User: The target is an archaeal universal stress protein, and the design is a 64-residue minibinder.

Target: MGKDVIEKVLVALDGSVGSIKALYMGVKLAKSLGSELKYVYIAPMNDIYQYDLVGEAQFEETLKSFKEEGRNLRELLSERGKRALEIANTSIKESGVVAEEIVRIGNNSEEIVKAAREIGTDIIIIGVNLPNPAFKNSTAQEVVESSPCSVLVVAPTWSTFISK

Starting binder: ATLRLRFPSGQEVDIDLPPEPDDPGRIDLVLVPPRSPDGRRRITRVRIYPDRPDETITIDFSPN

The predicted pose of the binder on its target:
Amino acid sequence: MGKDVIEKVLVALDGSVGSIKALYMGVKLAKSLGSELKYVYIAPMNDIYQYDLVGEAQFEETLKSFKEEGRNLRELLSERGKRALEIANTSIKESGVVAEEIVRIGNNSEEIVKAAREIGTDIIIIGVNLPNPAFKNSTAQEVVESSPCSVLVVAPTWSTFISK
Amino acid sequence: ATLRLRFPSGQEVDIDLPPEPDDPGRIDLVLVPPRSPDGRRRITRVRIYPDRPDETITIDFSPN
């Protein structure tokens, strides 16, 4: 019964033009179907280096400290991560769709697939940033190979990257 | 341009993909279902040109 219905949509964000378009499609899909929308940003471990994280034990201490101080995990994110979430928040607010934000730290493709399994996601929407020179984005390939559900890959060639 | 997603239930969703000013752009979409038990899957690839307002591209959403 649930296999023929898209009830849960997960959008993977990385701040690229591709991920912005992926979120746009996720919002439209969820709004039209009445689906739950979630978006996830995965921060690699080295993006939080400014908090002196050299291993898992140090990372756990930082997380505990953030909880004890009531601080938002977003403070651990790079400027790219913070901007990606700000763009997502603006898009969600303008659309009127209710969406849950997920922030995780770890390997990008592994955490996206893990989140999809935990949520019971029916479709993952993920962008690739193909117009950038020397672009090597294997996240979408890895997600496609490991995903428990359908994956919609969005590859924009918007001229903002091409016009120069 | 319009992306039309059709689901096995018969439901259809239209997503408008308008052009940006001075940027006609191009969007490649790849829909990859999970592999069936025999390891097969049917990948759908489409290209959308937002500056073609009367164009509708349809993707049939299939679990295999």
């Amino acid at each position: 019964m649930g296999k023929d219905v898209i009830e849960k949509v997960l959008v993977a964000l990385d701040g690229s033009v591709g991920s912005i378009k992926a979120l746009y499609m996720g919002v439209k899909l969820a709004k039209s179907l009445g689906s739950e929308l979630k978006y996830v940003y995965i921060a690699p471990m080295n993006d939080i280096y400014q908090y002196d994280l050299v291993g898992e034990a140090q990372f756990e201490e930082t997380l505990k400290s953030f909880k004890e101080e009531g601080r938002n995990l977003r403070e651990l994110l790079s400027e790219r991560g913070k901007r990606a979430l700000e763009i997502a928040n603006t898009s969600i607010k303008e659309s009127g769709v209710v969406a849950e934000e997920i922030v995780r730290i770890g390997n990008n493709s592994e955490e996206i697939v893990k989140a999809a399994r935990e949520i019971g996601t029916d479709i993952i929407i993920i962008g690739v940033n193909l117009p950038n020179p020397a672009f090597k984005n294997s996240t979408a390939q890895e997600v496609v190979e490991s995903s428990p559900c359908s994956v919609l890959v969005v590859a924009p060639t918007w001229s903002t990257f091409i016009s120069k | 341009a319009t992306l039309r997603l059709r689901f096995p239930s018969g439901q259809e969703v239209d997503i408008d993909l308008p052009p940006e000013p001075d940027d006609p752009g191009r969007i490649d979409l790849v829909l990859v279902p999970p592999r069936s038990p025999d390891g097969r899957r049917r990948i759908t690839r489409v290209r959308i040109y937002p500056d073609r307002p009367d164009e509708t591209i349809t993707i049939d959403f299939s679990p295999n």

How does it sit?

Reply: All structures and effects here are predicted, with no binding measurements behind them. Binder strand 3 pairs backbone to backbone with the target strand running from Val151 to Thr157. Binder strands 1 and 2 cover a target helix bearing Tyr24, Leu29 and Leu33, while binder loops form salt bridges with target Lys21 and Glu145.

User: Does p.Ile27Met/p.Asp28Asn outperform this parent sequence at binding?

Reply: No, it is predicted to underperform. Met27 reaches target Lys21 and Val154 more fully than isoleucine, and Asn28 keeps the backbone bond to target Ala155. However, binder Leu17 leaves target Tyr24, which may offset the gain.

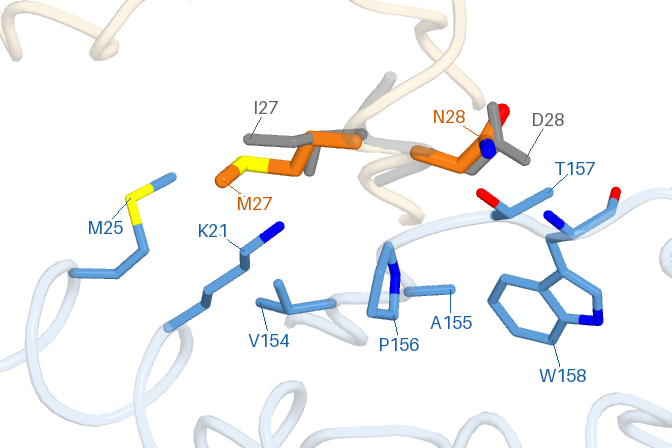
The p.Ile27Met/p.Asp28Asn site near target Lys21, Val154 and Ala155, with old side chains gray, new ones orange and target residues blue. The close-ups each come from a single predicted structure, whose polar contacts are dashed; the text follows the consensus of the predictions, so the two can differ.

User: Does p.Leu5Met/p.Pro8Phe/p.Glu20Gln/p.Asp28Ala make it a weaker binder?

Reply: Yes, weaker in the prediction. Met5 gains target Leu29 and Ala28 gains target Trp158, but neutral Gln20 loses the salt bridge to target Lys21, and binder Arg26 releases target Thr157. The lost polar contacts may outweigh the added packing.

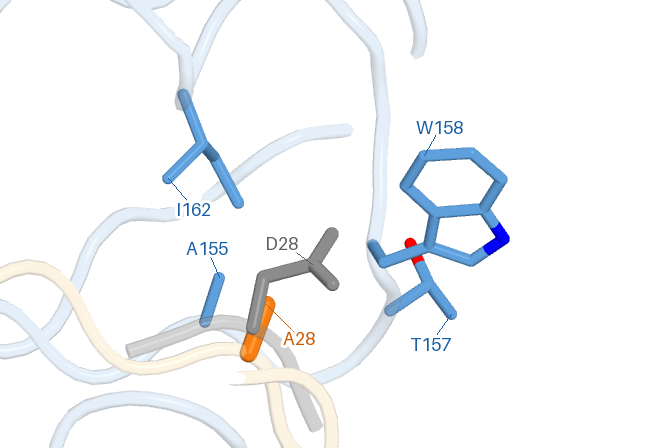
The p.Asp28Ala site beside target Ala155, Thr157 and Trp158.

User: With p.Phe7Tyr/p.Pro8Leu/p.Leu29Glu/p.Val30Thr, is the complex more or less stable?

Reply: Far less stable, as modelled, with no reliable placement of the binder. Its Leu29 normally lies against target Met25 and Val154, so burying a charge there is a plausible cause.

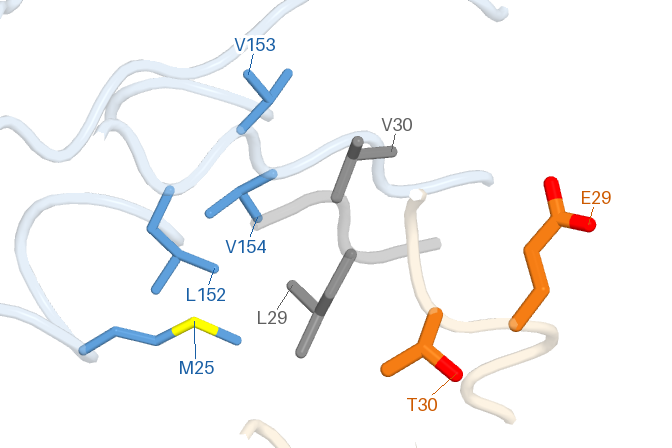
The p.Leu29Glu/p.Val30Thr sites, overlaid on the parent's pose, near target Met25, Val153 and Val154.

User: Which direction does binding move with p.Ile15Leu/p.Asp16Gln?

Reply: Sharply downward, by prediction. Both positions keep their target partners, Lys28 and Tyr24 respectively. Binder Leu17 loses target Tyr24 and binder Arg26 loses target Thr157, but the contacts hardly explain so large a drop.

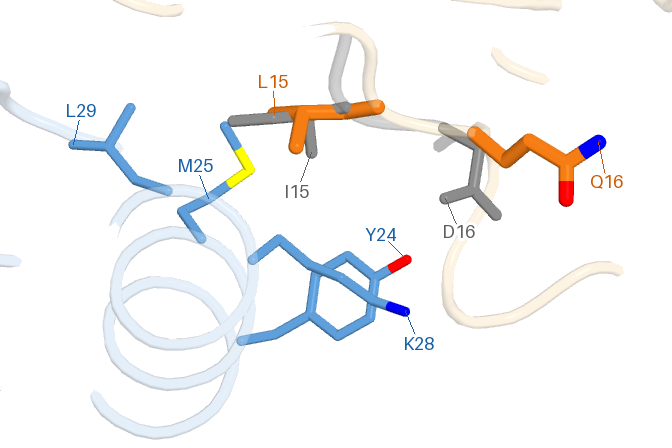
The p.Ile15Leu/p.Asp16Gln sites beside target Tyr24 and Lys28.

User: Does p.Asp22Gly/p.Arg26Glu outperform the parent sequence?

Reply: Yes, it is predicted to, and it becomes the parent sequence. Position 22 has no steady target contact either way, and Glu26 gives up arginine's backbone bonds to target Thr157. The binder shifts, bringing its Ile15 onto target Leu29 and its Glu20 onto target Tyr24. The benefit may lie in this reseating.

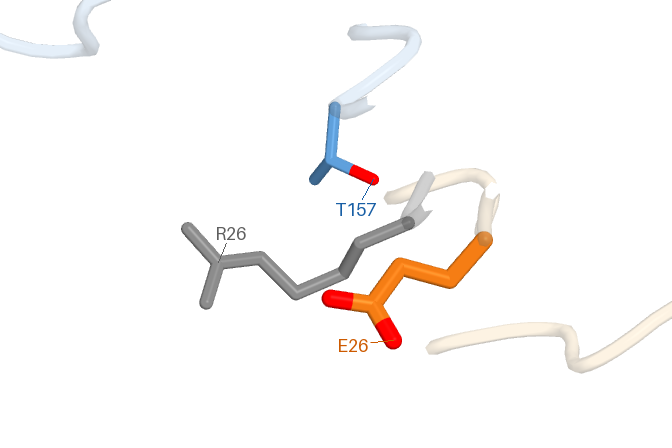
The p.Arg26Glu site beside target Thr157.

User: Does p.Asp16Thr/p.Ile27Glu/p.Asp28Met/p.Leu29Val weaken binding?

Reply: Yes, predicted binding is much weaker. Thr16 bonds to target Tyr24, Glu27 pairs with target Lys21, and Met28 meets target Trp158. The shorter Val29 retains target Leu152 but loses Met25 and Val154 as the binder shifts. No single cause stands out.

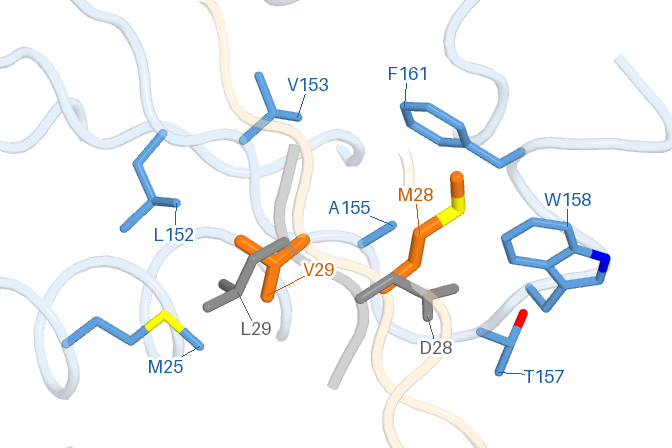
The p.Asp28Met/p.Leu29Val sites near target Met25, Leu152 and Trp158.

User: Is the complex more or less stable with p.Pro18Glu/p.Val30Gly/p.Leu31Ile?

Reply: Much less stable, as computed. Glu18 has no steady partner, and Ile31 only grazes target Leu152, which leucine covers. Gly30 keeps the backbone bond to target Val153, but glycine favors strands poorly and may loosen the pairing.

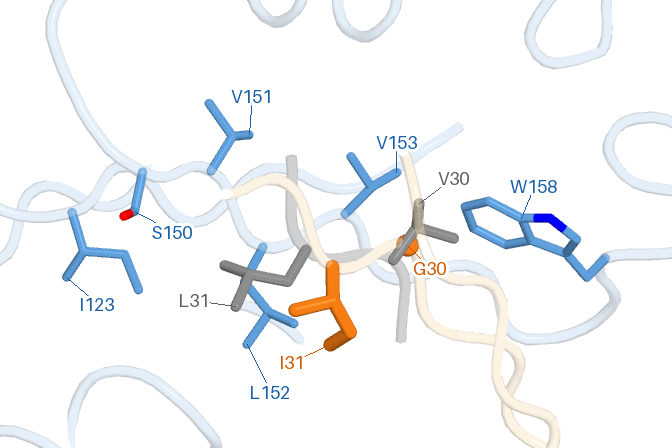
The p.Val30Gly/p.Leu31Ile sites beside target Leu152 and Val153.

User: Which way does binding move with p.Phe7Leu/p.Phe61Pro?

Reply: Steeply downward in the model. Leu7 keeps target Ile6 but loses Asp4 and Val5. Pro61 abandons the ring's contacts with target Ile6 and Ser150 and, lacking a backbone NH, may disturb binder strand 5.

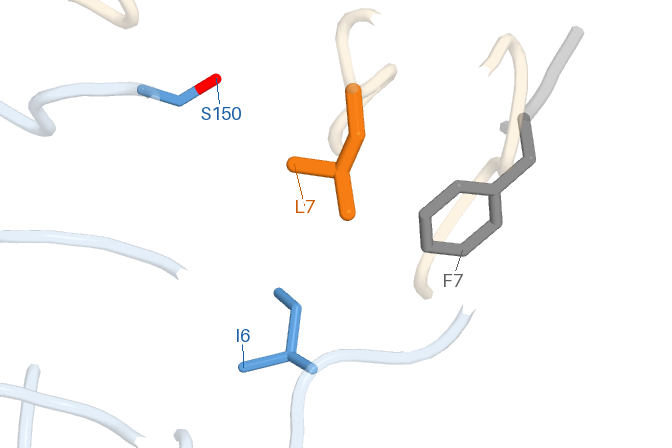
The p.Phe7Leu site, with the old binder overlaid on the new pose, near target Ile6 and Ser150.

User: Does p.Glu26Asp/p.Leu29Val/p.Leu31Ala outperform the parent sequence?

Reply: No, they are predicted to perform alike, so the parent stays. Val29 loses target Met25 and Val154, and Ala31 withdraws from target Leu152. Perhaps in compensation, Asp26 bonds to target Thr157 through its backbone and binder Phe7 reaches target Leu29 and Ile123.

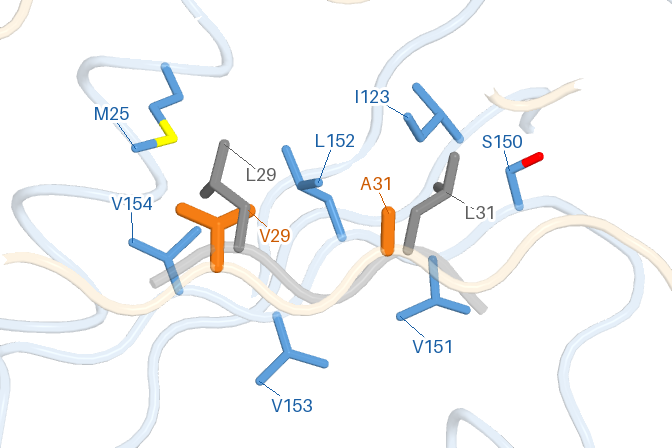
The p.Leu29Val/p.Leu31Ala sites near target Met25, Leu152 and Val154.

User: Does p.Asp23Glu/p.Gly25Pro/p.Ile48Val/p.Phe61His make it a weaker binder?

Reply: Not weaker; predicted to be stronger, in fact, and it becomes the parent sequence. The longer Glu23 keeps the salt bridge to target Lys21 and adds Val17. Pro25 rests against target Trp158, and His61 hydrogen-bonds to target Ser150, as phenylalanine's ring cannot. Val48 makes no steady contact. The credit cannot be divided.

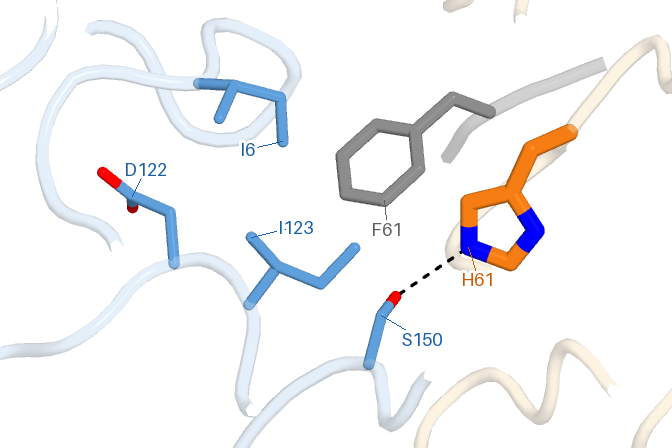
The p.Phe61His site near target Ile6 and Ser150.

User: Would p.Leu5Arg/p.Glu23Ile leave the complex more or less stable?

Reply: Far less stable, by prediction. Ile23 loses target Val17 and the Lys21 salt bridge. Arg5 finds no partner, and its charge may unsettle strand 1, since binder Phe7 leaves target Ile6 and Leu29.

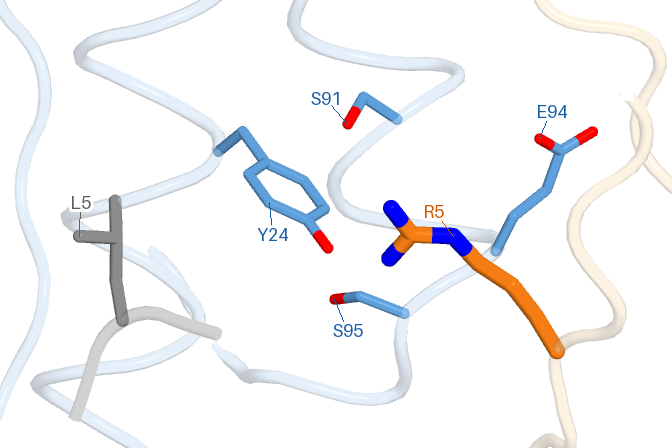
The p.Leu5Arg site, with the old binder overlaid on the new pose, and target Tyr24 and Glu94.

User: Where does binding go with p.Ile15Phe/p.Glu20Asp/p.Ile27Val/p.Leu29Val?

Reply: Downward, as modelled. Phe15 trades target Tyr24 for Leu29, and Val29 trades target Met25 and Val154 for Leu152. Asp20 takes over the Lys21 salt bridge from binder Glu23, while binder Pro24 leaves target Thr157 and Trp158, suggesting a less well seated loop.

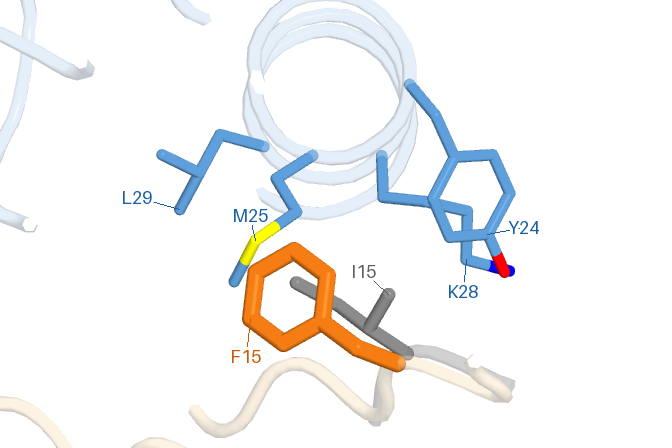
The p.Ile15Phe site beside target Tyr24, Met25, Lys28 and Leu29.

User: Does p.Leu31Arg/p.Arg47Asp outperform the parent sequence?

Reply: No, it is predicted to underperform badly, and no dependable pose emerges. Binder Arg47 only skims the target, whereas binder Leu31 lies against target Leu152, a hydrophobic spot that probably rejects a long, charged side chain.

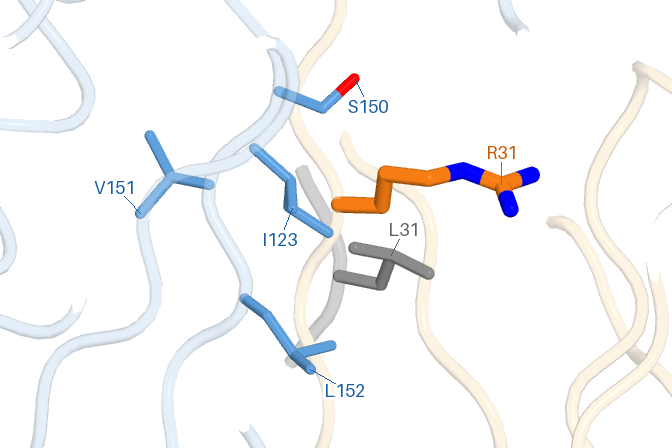
The p.Leu31Arg site near target Ile123 and Leu152.

User: Is binding weaker with p.Gln11Arg/p.Glu26Lys/p.Ile27Gly/p.Arg41Lys?

Reply: Yes, predicted to be far weaker, with the binder's position uncertain. In the parent, Gln11 bonds to target Ile6, Glu26 to target Thr157 and Ser159, and Arg41 to target Val144 and Glu145. Changing them all, while adding a flexible glycine to strand 3, may remove too much support.

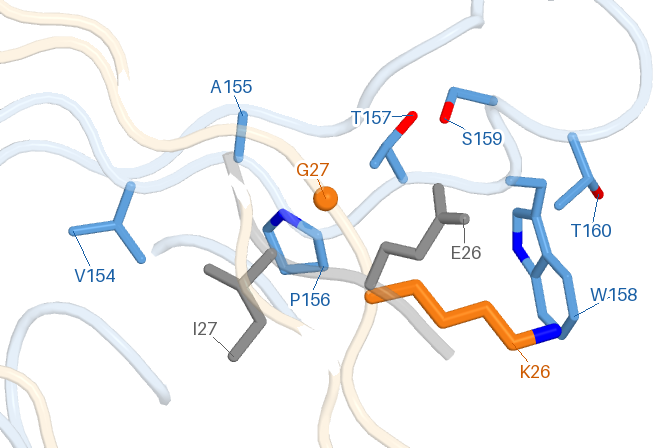
The p.Glu26Lys/p.Ile27Gly sites, overlaid on the parent's pose, near target Pro156, Thr157 and Ser159.

User: Does p.Leu17Ile/p.Glu23Gln/p.Glu26Pro/p.Arg47Leu make the complex more or less stable?

Reply: Much less stable, as computed. Ile17 loses target Tyr24, and uncharged Gln23 loses target Lys21 and Val17. Pro26 touches target Trp158 but drops the bonds to Thr157 and Ser159, and binder Pro24 loses its contacts too. The loop appears to peel away.

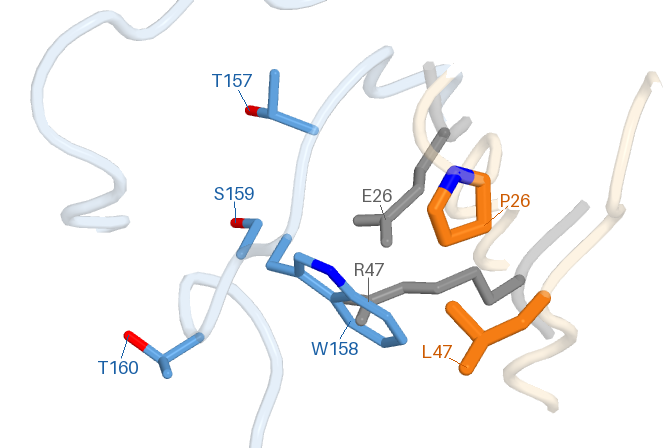
The p.Glu26Pro/p.Arg47Leu sites near target Thr157, Trp158 and Ser159.

User: Which direction does binding move with p.Phe7Leu/p.Pro33Leu/p.Asp60Glu?

Reply: Upward in the prediction, making this the parent sequence. Leu7 moves from target Ile6 and Leu29 to Leu33, while binder His61 gains target Ile6 and binder Leu17 gains target Met25. Positions 33 and 60 hardly engage the target. Since Leu7 appears here too, its earlier poor showing may owe more to Pro61.

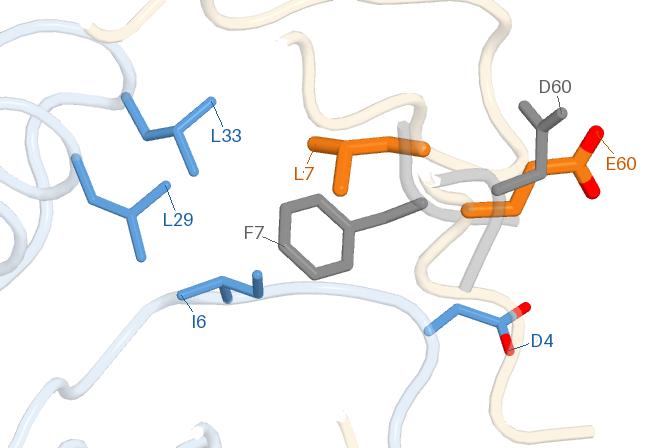
The p.Phe7Leu/p.Asp60Glu sites with target Ile6, Leu29 and Leu33.

User: Does p.Leu17Val/p.Asp28Leu/p.Leu29Val/p.Pro63Val outperform the parent sequence?

Reply: No, it is expected to underperform. Leu28 preserves the backbone bond to target Ala155, but Val17 loses target Tyr24 and Met25, Val29 swaps target Met25 and Val154 for Leu152, and Val63 retreats from target Gly2 and Asp4. Thinner packing is the likely cost.

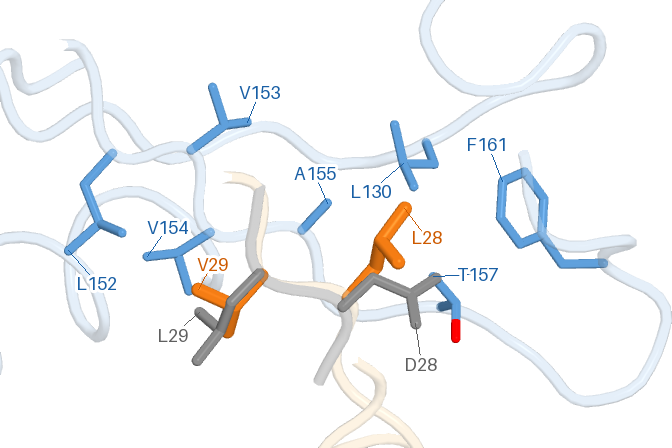
The p.Asp28Leu/p.Leu29Val sites near target Leu152, Val154 and Ala155.

User: Which design is best overall, and what does this target want?

Reply: The best carries p.Phe7Leu/p.Asp22Gly/p.Asp23Glu/p.Gly25Pro/p.Arg26Glu/p.Pro33Leu/p.Ile48Val/p.Asp60Glu/p.Phe61His. It is predicted to bind far better than the start, with a confidently modelled interface.

Final binder: ATLRLRLPSGQEVDIDLPPEPGEPPEIDLVLVLPRSPDGRRRITRVRVYPDRPDETITIEHSPN

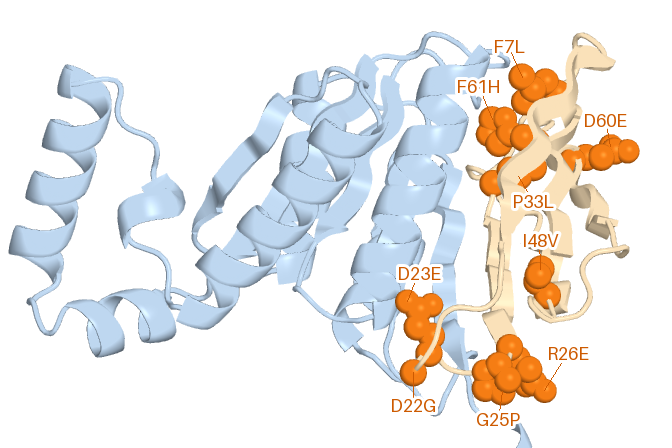
The final complex, with the target pale blue, the binder pale orange and side chains that differ from the start as orange spheres.

The predictions favor an intact strand 3, with binder positions 26, 28, 30 and 32 bonding through their backbones to target Thr157, Ala155, Val153 and Val151. Hydrophobic side chains support it: binder Leu29 against target Met25 and Val154, binder Leu31 against target Leu152, and binder Leu7, Val13, Ile15 and Leu17 along the target helix. At the edges, they favor an acidic residue at binder position 23 for target Lys21, prolines at 24 and 25 against target Trp158, Arg41 for the backbone of target Val144, and His61 for target Ser150.

They disfavor variants with a charge at binder position 29 or 31, glycine within strand 3, proline at 26 or 61, or a neutral residue at 23. Variants replacing Leu17, Ile27 or Asp28 also fare worse, and shortening Leu29 at best breaks even. Because substitutions always come in groups, these single-position preferences remain inferences.